# Fitting an antibody to FliW

A glutamate on a loop of FliW, a flagellar assembly factor from Clostridium botulinum, meets both chains of the antibody Fv examined here and takes hydrogen bonds from three of its residues. The rest of the site combines hydrophobic strand residues with loops of mixed character.

The target sequence is: MKLNTKYHGCIEYEEKDVIYFQKGIPGFEELNKFIIFPVEDNEVFLVFHSIENEDIGIIVTSPFNIENNYEIQLEEEQITNLKLQDEKDALVLNTVTLDSDIDKITVNLRAPIIINIKEKIGEQIIINSDKYKVKHSLFKEEA

The starting design is: VH: QVQLVQSGAEVKKPGASVKVSCKAFGYTFTFVLMHWVRQAPGQGLEWVGWIYIGSSITNYAQKFQGRVTMTRDTSISTAYMELSRLRSDDTAVYYCARGDNLQATFSIWGQGTMVTVSS VL: DIQMTQSPSSVSASVGDRVTIACRASESVFFFLNWYQQRPGKAPQLLIYAAKRLASGVPSRFSGSGSGTDFTLTINSLQPEDFATYYCQQFFISPHTFGGGTKLEIK

A model of the two together, with the target as the first chain:
Amino acid sequence: MKLNTKYHGCIEYEEKDVIYFQKGIPGFEELNKFIIFPVEDNEVFLVFHSIENEDIGIIVTSPFNIENNYEIQLEEEQITNLKLQDEKDALVLNTVTLDSDIDKITVNLRAPIIINIKEKIGEQIIINSDKYKVKHSLFKEEA
Amino acid sequence: QVQLVQSGAEVKKPGASVKVSCKAFGYTFTFVLMHWVRQAPGQGLEWVGWIYIGSSITNYAQKFQGRVTMTRDTSISTAYMELSRLRSDDTAVYYCARGDNLQATFSIWGQGTMVTVSS
Amino acid sequence: DIQMTQSPSSVSASVGDRVTIACRASESVFFFLNWYQQRPGKAPQLLIYAAKRLASGVPSRFSGSGSGTDFTLTINSLQPEDFATYYCQQFFISPHTFGGGTKLEIK
Repeated sequence: MKLNTKYHGCIEYEEKDVIYFQKGIPGFEELNKFIIFPVEDNEVFLVFHSIENEDIGIIVTSPFNIENNYEIQLEEEQITNLKLQDEKDALVLNTVTLDSDIDKITVNLRAPIIINIKEKIGEQIIINSDKYKVKHSLFKEEA
Repeated sequence: QVQLVQSGAEVKKPGASVKVSCKAFGYTFTFVLMHWVRQAPGQGLEWVGWIYIGSSITNYAQKFQGRVTMTRDTSISTAYMELSRLRSDDTAVYYCARGDNLQATFSIWGQGTMVTVSS
Repeated sequence: DIQMTQSPSSVSASVGDRVTIACRASESVFFFLNWYQQRPGKAPQLLIYAAKRLASGVPSRFSGSGSGTDFTLTINSLQPEDFATYYCQQFFISPHTFGGGTKLEIK
């Protein structure tokens, strides 16, 4: 299968690589099928891309590249909906807001995308905690 | 825990090819950048390239373009690196390495595969 | 490609000493820098990531510092098991270049 992306070229994928988001994601609740692939020249960034809309690709990163103590407490309902049986089955990605000023590039640590890599299902959740920011500076070292 | 186990040592003549395997043990062989790094005897570490297991996208260091091919077989959780037209300066230990959760850090390494190229 | 320069290439020190190893990138890698320890005959092991964060199980006598282009690995109170070669590596952009290594020899 092929996806002609607006900004990332033509991406080949297999049906088994498609991740199902039953609720979509905030802002795109009607989009239910996504793939993940690396950005061409930078492995810190990945593309979380709809296969249903060629214009919808979101830049994401692993929070564990920048925050080794990143902790997500999932509610019972979230664990059940994601069919998570083991912590190791969860892939965690966070959305990146790009800016022409590299110091203004941020990652949303408050709304991670959680993917069950065995079941190929995912959900974007909101963390109810003051610990994490919506606009965490990606390229600025904390203390 | 995720573990990477590589194929055994190889002795090759100049001009031959070698294919090194890296089998993953653990829960899931998907959404992974599998890197290959080599180390000539008494020398430092040299990045060869990576393969993205999810879609077989590859990225090779320019030095290896045209001679290296990285592939994967998801049915047996195995990545491969093939290096062709071998020469004596390809003698090295070849490692596979990855990070957890699509990290770019190499927290998990294979044990290494010695490839000796001699006439 | 981003060039990574380590210094010194080797150091000889005694148990209990403080050792400092430098790594310099030819252009900014921000904080996307790792340190690896390699004992003789073994695969490298991740020691520090994101410039200053200790990998799991790494003793607190190891620390990293720096950002941008200049980075430092410090070993406070050197132990006999710290005899190894140390590599820095940038992971900001491909190719993921390594420093040339620093061999630490215990007197």

All structures and binding changes here are computed predictions, not laboratory observations. H: marks the binder's heavy chain and L: its light chain, while target residues have no prefix. Numbering runs sequentially along each chain. Each round mutates the parent, meaning the best design so far.

## CDR-L2 and the target loop at N68

Round 1. How does L:R53→N look for binding?

Prediction: Promising, as binding improves. Both side chains rest against N68, so the contacts leave the gain unexplained, though a short, neutral amide may suit this loop better than a long, charged arginine. The parent now carries L:N53.

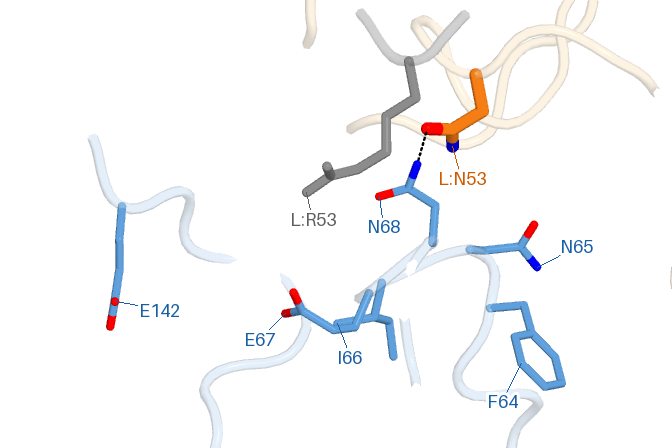
L:R53→N beside N65 and N68, with the old side chain gray, the new one orange and target residues blue. Throughout, dashed lines are the polar contacts of just the one model drawn; the description keeps to bonds found in a majority of the models.

## The target's strands and surrounding loops

Round 2. Suppose someone swaps in H:S56→H. Is that an upgrade for binding?

Prediction: No, probably a downgrade. The CDR-H2 serine has no lasting partner, whereas histidine hydrogen-bonds to E12 on a strand. That bond may not repay the cost of displacing water from both groups.

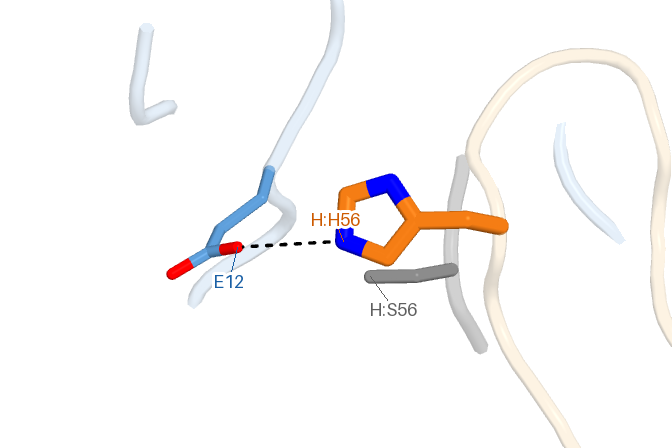
H:S56→H beside target E12.

Round 3. True or false: with H:F31→V and L:F30→L, the design binds less well than the parent.

Prediction: True, far less well. In CDR-H1, the phenylalanine lies against I19, I117 and K120, while the smaller valine meets I36 and L91 instead. In CDR-L1, leucine retains I102 and F139. The contacts cast more suspicion on the valine, but this round cannot separate the two.

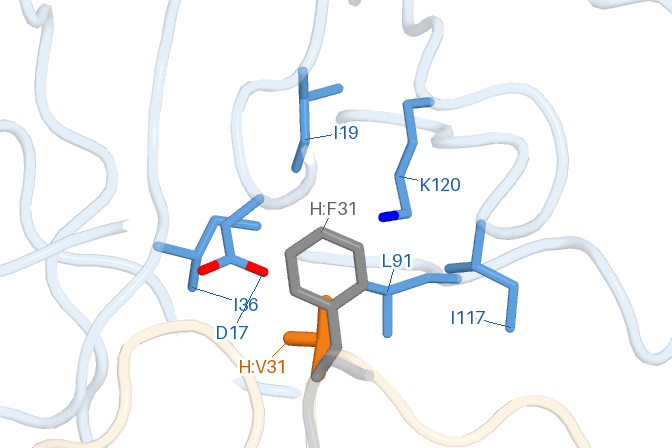
H:F31→V among I19, I36, L91, I117 and K120.

Round 4. Is binding better after H:Y52→I and L:A50→H, or not?

Prediction: Not. It is far worse. The parent's tyrosine covers the strand residues I36, F37 and P38 and hydrogen-bonds to the I36 backbone, while L:A50 sits against N65. The variant cannot be placed reliably on the target, so a lost aromatic anchor and crowding by histidine are only possibilities.

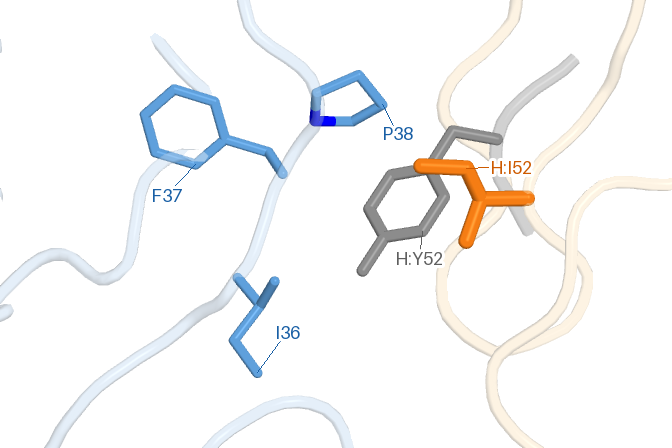
H:Y52→I with I36, F37 and P38.

Round 5. How do H:N101→G and L:N53→R look for binding?

Prediction: Poor; binding deteriorates sharply. H:N101 in CDR-H3 grazes S62, F64 and L91, whereas glycine holds no contact and may loosen the loop. The returning arginine hydrogen-bonds to N68 and the backbones of F64 and I66, yet it reverses a favorable mutation. H:W50 also loses its hold on E43, the glutamate shared by both chains.

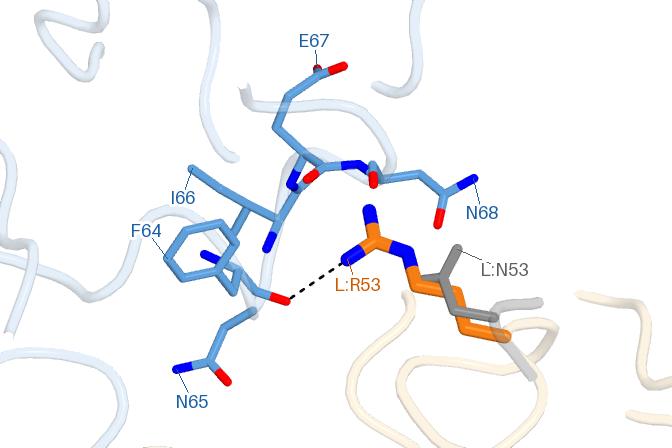
L:N53→R beside F64, I66, E67 and N68.

Round 6. Suppose H:S55→K and L:F91→N go in together. Is that an upgrade?

Prediction: No, a large downgrade. H:S55 only brushes E12, while lysine reaches I11, I35, F37 and the I36 backbone. In CDR-L3, asparagine gives up the ring's contact with N65. A charge among hydrophobic strand residues may be costly, although either mutation could be responsible.

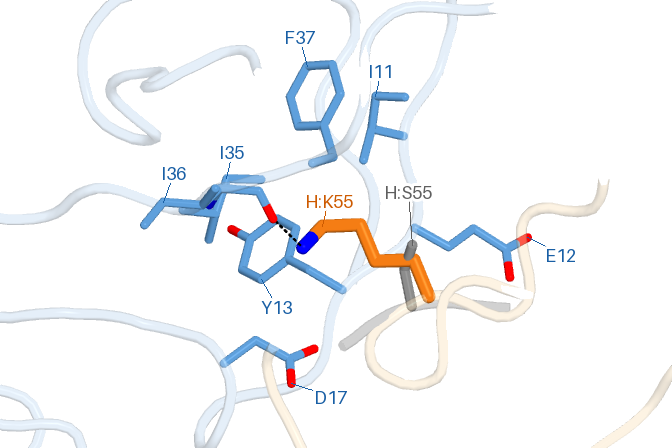
H:S55→K near I11, I35, I36 and F37.

Round 7. True or false: with H:T30→D and H:F31→N, the design no longer binds as well as the parent.

Prediction: True, it binds much less well. In the parent, the threonine skims D17, I117 and K120 next to the packed ring of H:F31. No dependable complex emerges for the variant. Aspartate might repel D17, and asparagine offers little hydrophobic surface to I19 and I117.

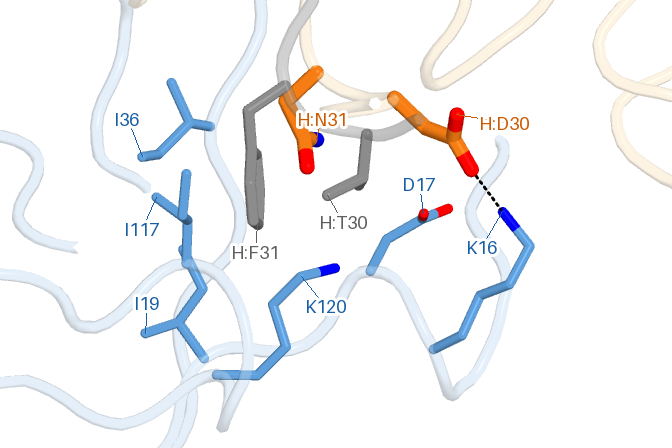
H:T30→D and H:F31→N with D17, I19, I117 and K120.

Round 8. Is binding better after H:Y52→V and L:I93→N, or not?

Prediction: No, it is far worse. Valine keeps only P38, losing I36, F37 and the hydrogen bond to the strand. L:93 stays on the fringe near D41 with either residue. As in round 4, a branched aliphatic side chain seems too short to replace the ring.

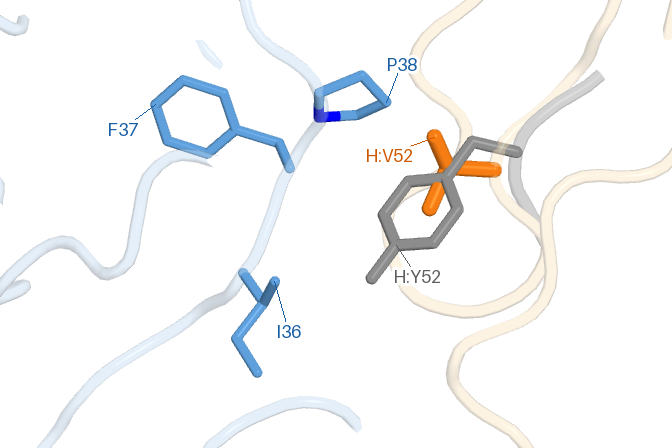
H:Y52→V beside I36, F37 and P38.

Round 9. How do H:Y52→F and L:S94→T look for binding?

Prediction: Probably poor, with binding likely to deteriorate. Phenylalanine still covers I36, F37 and P38 but lacks the hydroxyl that bonds to the backbone. Threonine keeps serine's backbone bond with D41 and adds another hydrogen bond there. Set beside rounds 4 and 8, this suggests that the ring matters most and the hydroxyl may help.

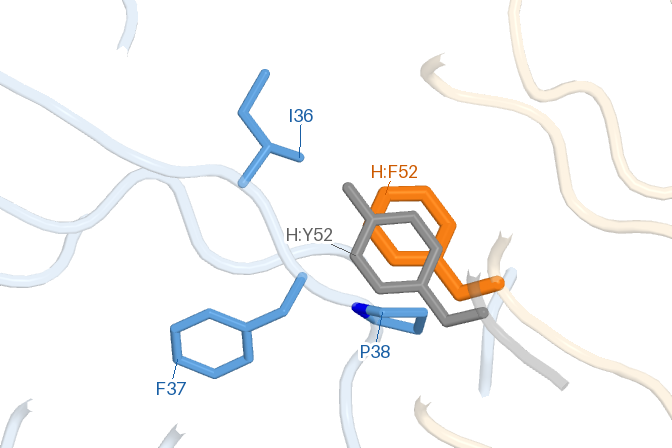
H:Y52→F against I36, F37 and P38.

## CDR-H3 and CDR-L3

Round 10. Suppose someone swaps in H:L102→F and L:F92→L. Is that an upgrade?

Prediction: No, a downgrade. At H:102, phenylalanine adds I36 to leucine's partners, target L46 and L91. At L:92, firm contact with F139 fades to a light touch. The lost aromatic packing may outweigh the addition, or the larger H:102 may fit awkwardly.

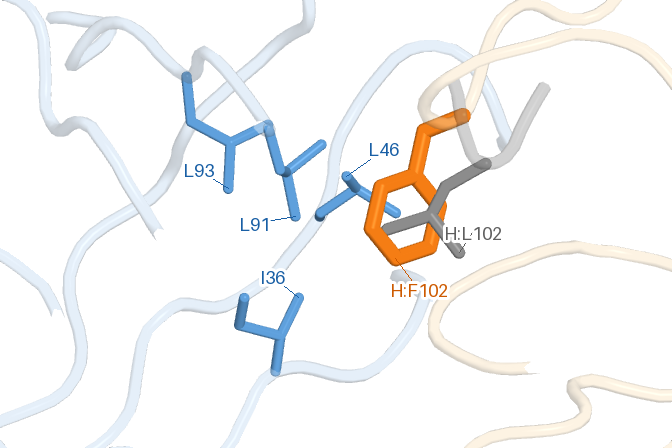
H:L102→F among target I36, L46 and L91.

Round 11. True or false: with H:Q103→I and L:I93→H, binding falls short of the parent's.

Prediction: Probably true. Isoleucine leans on F64, but its side chain cannot replace glutamine's hydrogen bond to N65. L:93 remains marginal at D41. Elsewhere, H:Y52 loses packing on I36 and F37, and H:W50 its bond to E43, so any cost may be spread across the interface.

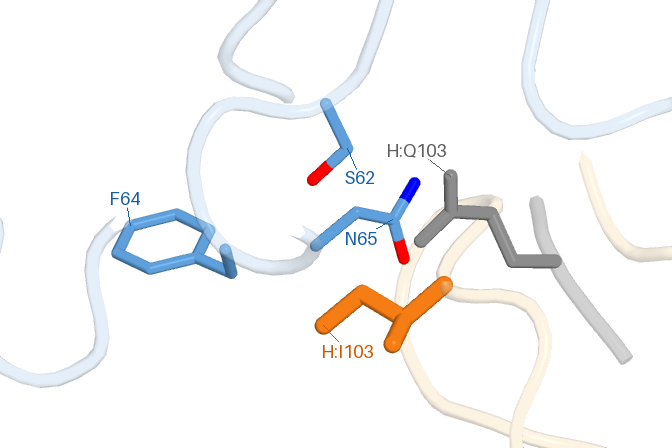
H:Q103→I near F64 and N65, with the old binder laid onto the new pose.

## CDR-L1, CDR-H1 and their hydrophobic patches

Round 12. Is binding better after L:F30→L alone, or not?

Prediction: Not. It is probably worse. Phenylalanine spans I102 and F139, whereas leucine here reaches only F139. Since round 3 fares much worse with this same mutation, H:F31→V likely accounts for much of that larger loss.

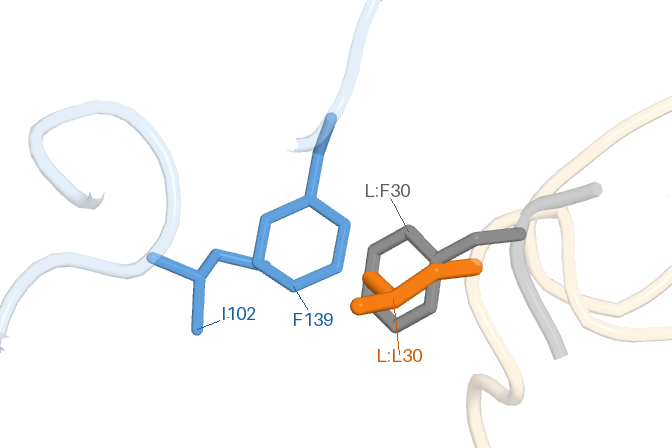
L:F30→L beside I102 and F139.

Round 13. How do H:F31→N and L:I93→G look for binding?

Prediction: Very poor; binding deteriorates greatly. Asparagine keeps I117 but leaves I19 and K120, bonding instead to the backbones of K88 and A90. The binder shifts, and H:L33 and H:W50 stop packing against E43. Glycine, like the isoleucine before it, hardly meets the target. The new polar bonds appear to be no substitute for hydrophobic packing.

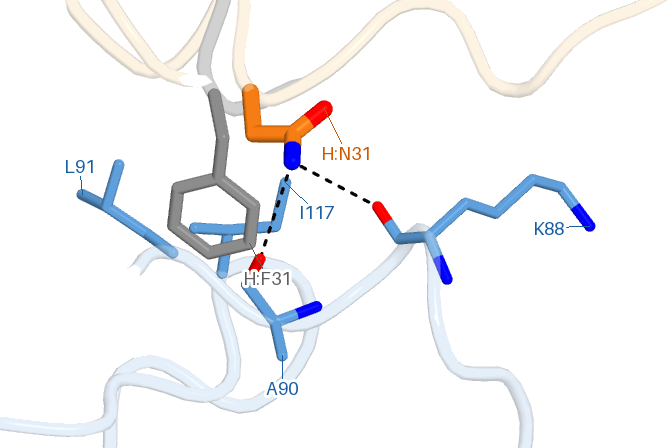
H:F31→N near K88, A90 and I117, with the old binder laid onto the new pose.

Round 14. Suppose H:T28→M and L:H96→K go in. Is that an upgrade?

Prediction: No, probably a downgrade. Methionine lies on K118 where threonine lies on I117. Lysine replaces histidine's hydrogen bond to E43 with a salt bridge. Pairing charges means stripping water from both, which may cancel the attraction.

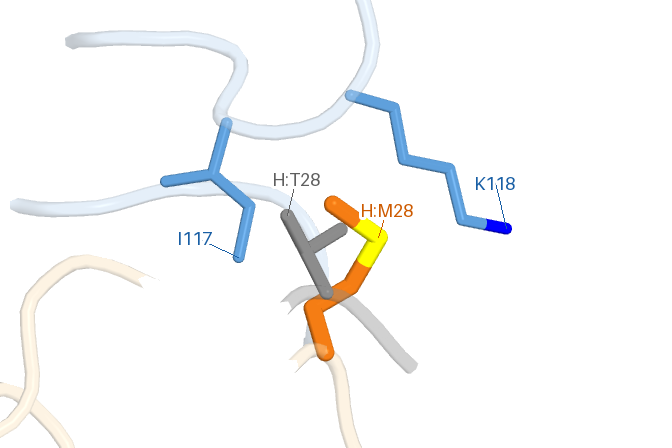
H:T28→M beside I117 and K118.

Round 15. True or false: with H:F31→M and L:K52→H, the design binds less well than the parent.

Prediction: False; it binds about as well, and the parent stays. Methionine keeps I19, I117 and K120 and adds I36, while L:52 loses only a glancing contact with E141. Taken with the valine and asparagine variants, this suggests that H:31 needs hydrophobic bulk and reach, with or without a ring.

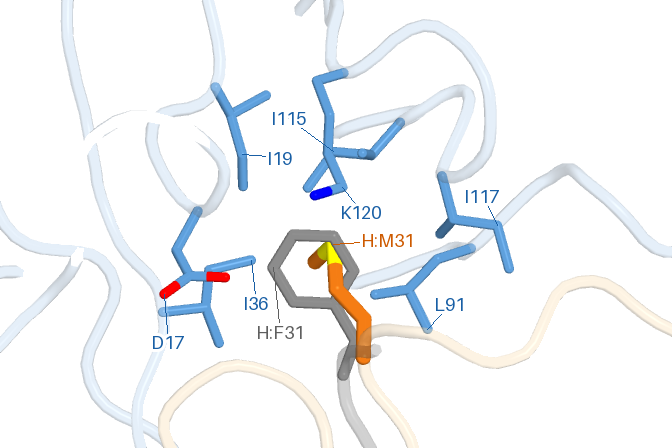
H:F31→M among I19, I36, I117 and K120.

## The target loops at N68 and E43, and the strand at Y13

Round 16. Is binding better after L:N53→Q, or not?

Prediction: No, it is worse. Glutamine carries the same amide one carbon farther out, and close contact with N68 becomes faint. With arginine also trailing asparagine, a short side chain seems to fit best here.

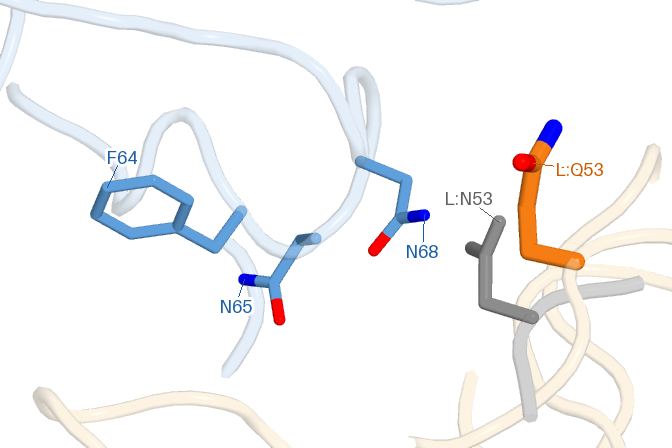
L:N53→Q near F64, N65 and N68.

Round 17. How do H:S55→K and L:F31→L look for binding?

Prediction: Poor; binding falls steeply. Where serine skims E12, lysine bonds to its backbone and lies along I11 and Y13. Leucine at L:31 loses the ring's contact with I66 and finds no replacement. Both designs with H:K55 fare badly, but each also loses a light-chain aromatic, so the cause remains open.

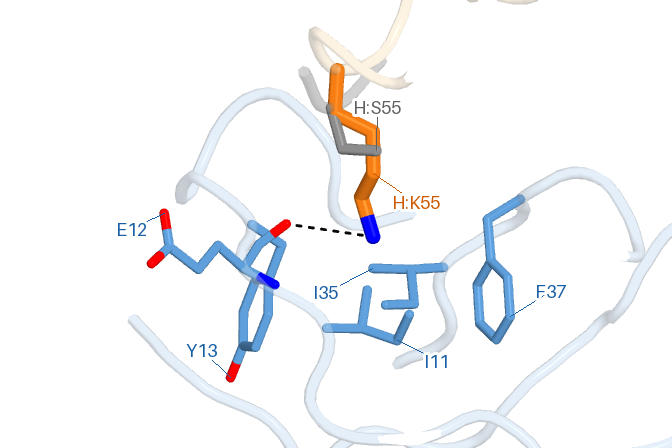
H:S55→K beside I11, E12 and Y13.

Round 18. Suppose someone swaps in H:S55→L and L:F92→Y. Is that an upgrade?

Prediction: Yes, an upgrade, and both mutations join the parent. Leucine settles against Y13 and D17, beyond serine's reach, without adding a charge. Tyrosine preserves the aromatic contact with F139 and gains a hydrogen bond to N42 through its own backbone. The added packing is a plausible cause, but neither mutation is tested alone.

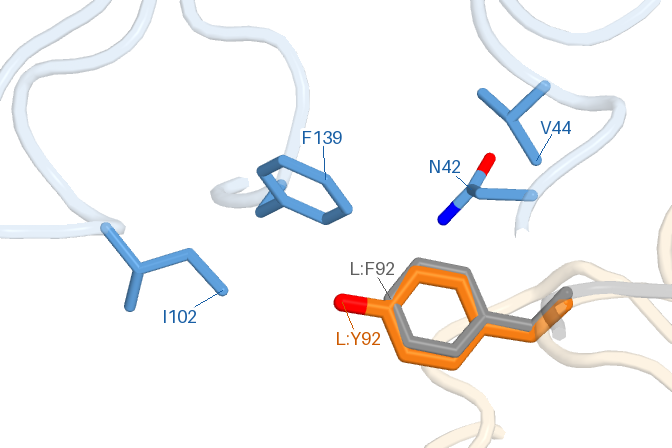
L:F92→Y near N42, V44 and F139.

Round 19. True or false: with L:F91→G and L:H96→L, the design no longer binds as well as the parent.

Prediction: False; it binds better, and both mutations are kept. Glycine gives up the ring's contact with N65 and only grazes E43 and V44. Leucine still rests on E43, without histidine's hydrogen bond. These local losses do not explain the gain. Removing bulk may let CDR-H3 settle, since H:Q103 gains hydrogen bonds to S62 and the N65 backbone. Farther off, H:T28 gains one to D89.

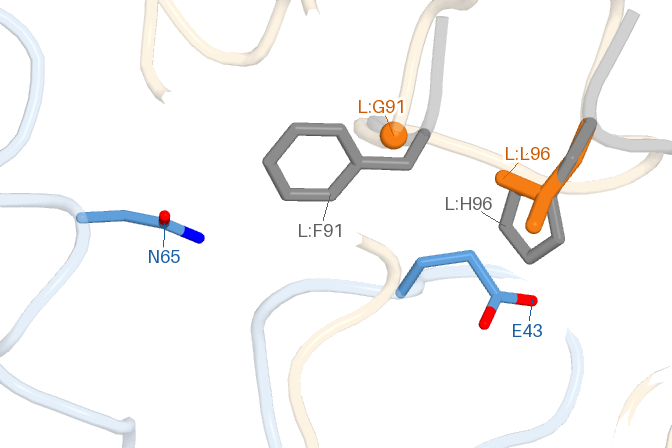
L:F91→G and L:H96→L with E43 and N65.

## The whole interface

The best design carries H:S55→L, L:R53→N, L:F91→G, L:F92→Y and L:H96→L. It is predicted to bind far better than the start, and its interface is modelled with confidence.

Its sequence is: VH: QVQLVQSGAEVKKPGASVKVSCKAFGYTFTFVLMHWVRQAPGQGLEWVGWIYIGLSITNYAQKFQGRVTMTRDTSISTAYMELSRLRSDDTAVYYCARGDNLQATFSIWGQGTMVTVSS VL: DIQMTQSPSSVSASVGDRVTIACRASESVFFFLNWYQQRPGKAPQLLIYAAKNLASGVPSRFSGSGSGTDFTLTINSLQPEDFATYYCQQGYISPLTFGGGTKLEIK

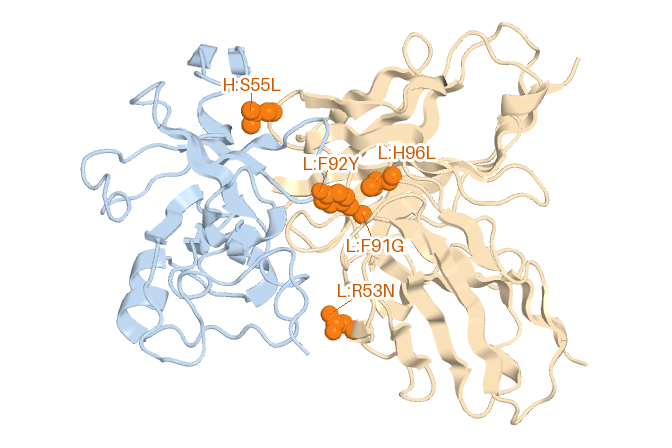
The final complex, with the target pale blue, the binder pale orange and side chains that differ from the start as orange spheres.

The predictions favor a large hydrophobic residue, phenylalanine or methionine, at H:31 against I19 and I117, and tyrosine at H:52 along the strand from I36 to P38. The best design also places leucine at H:55 against Y13 and at H:102 against target L46 and L91. Its aromatic rings at L:30, L:32 and L:92 gather around F139, with another at L:31 on I66.

On the polar loops, the favored arrangement has asparagine at L:53 beside N68 and the amides H:N101 and H:Q103 near S62. E43 takes hydrogen bonds from H:W50 and L:S94 and appears to need no positive partner. Nearby, glycine at L:91 and leucine at L:96 are favored as a pair.

The predictions argue against small or strongly polar residues at H:31, losing the ring at H:52, lengthening L:53 and trading the rings at L:30, L:31 or L:92 for leucine. Lysine at H:55 and glycine at H:101 are also suspect, though much of this evidence comes from paired mutations. A new hydrogen bond or salt bridge is not enough to expect tighter binding, especially when hydrophobic packing is lost along the way.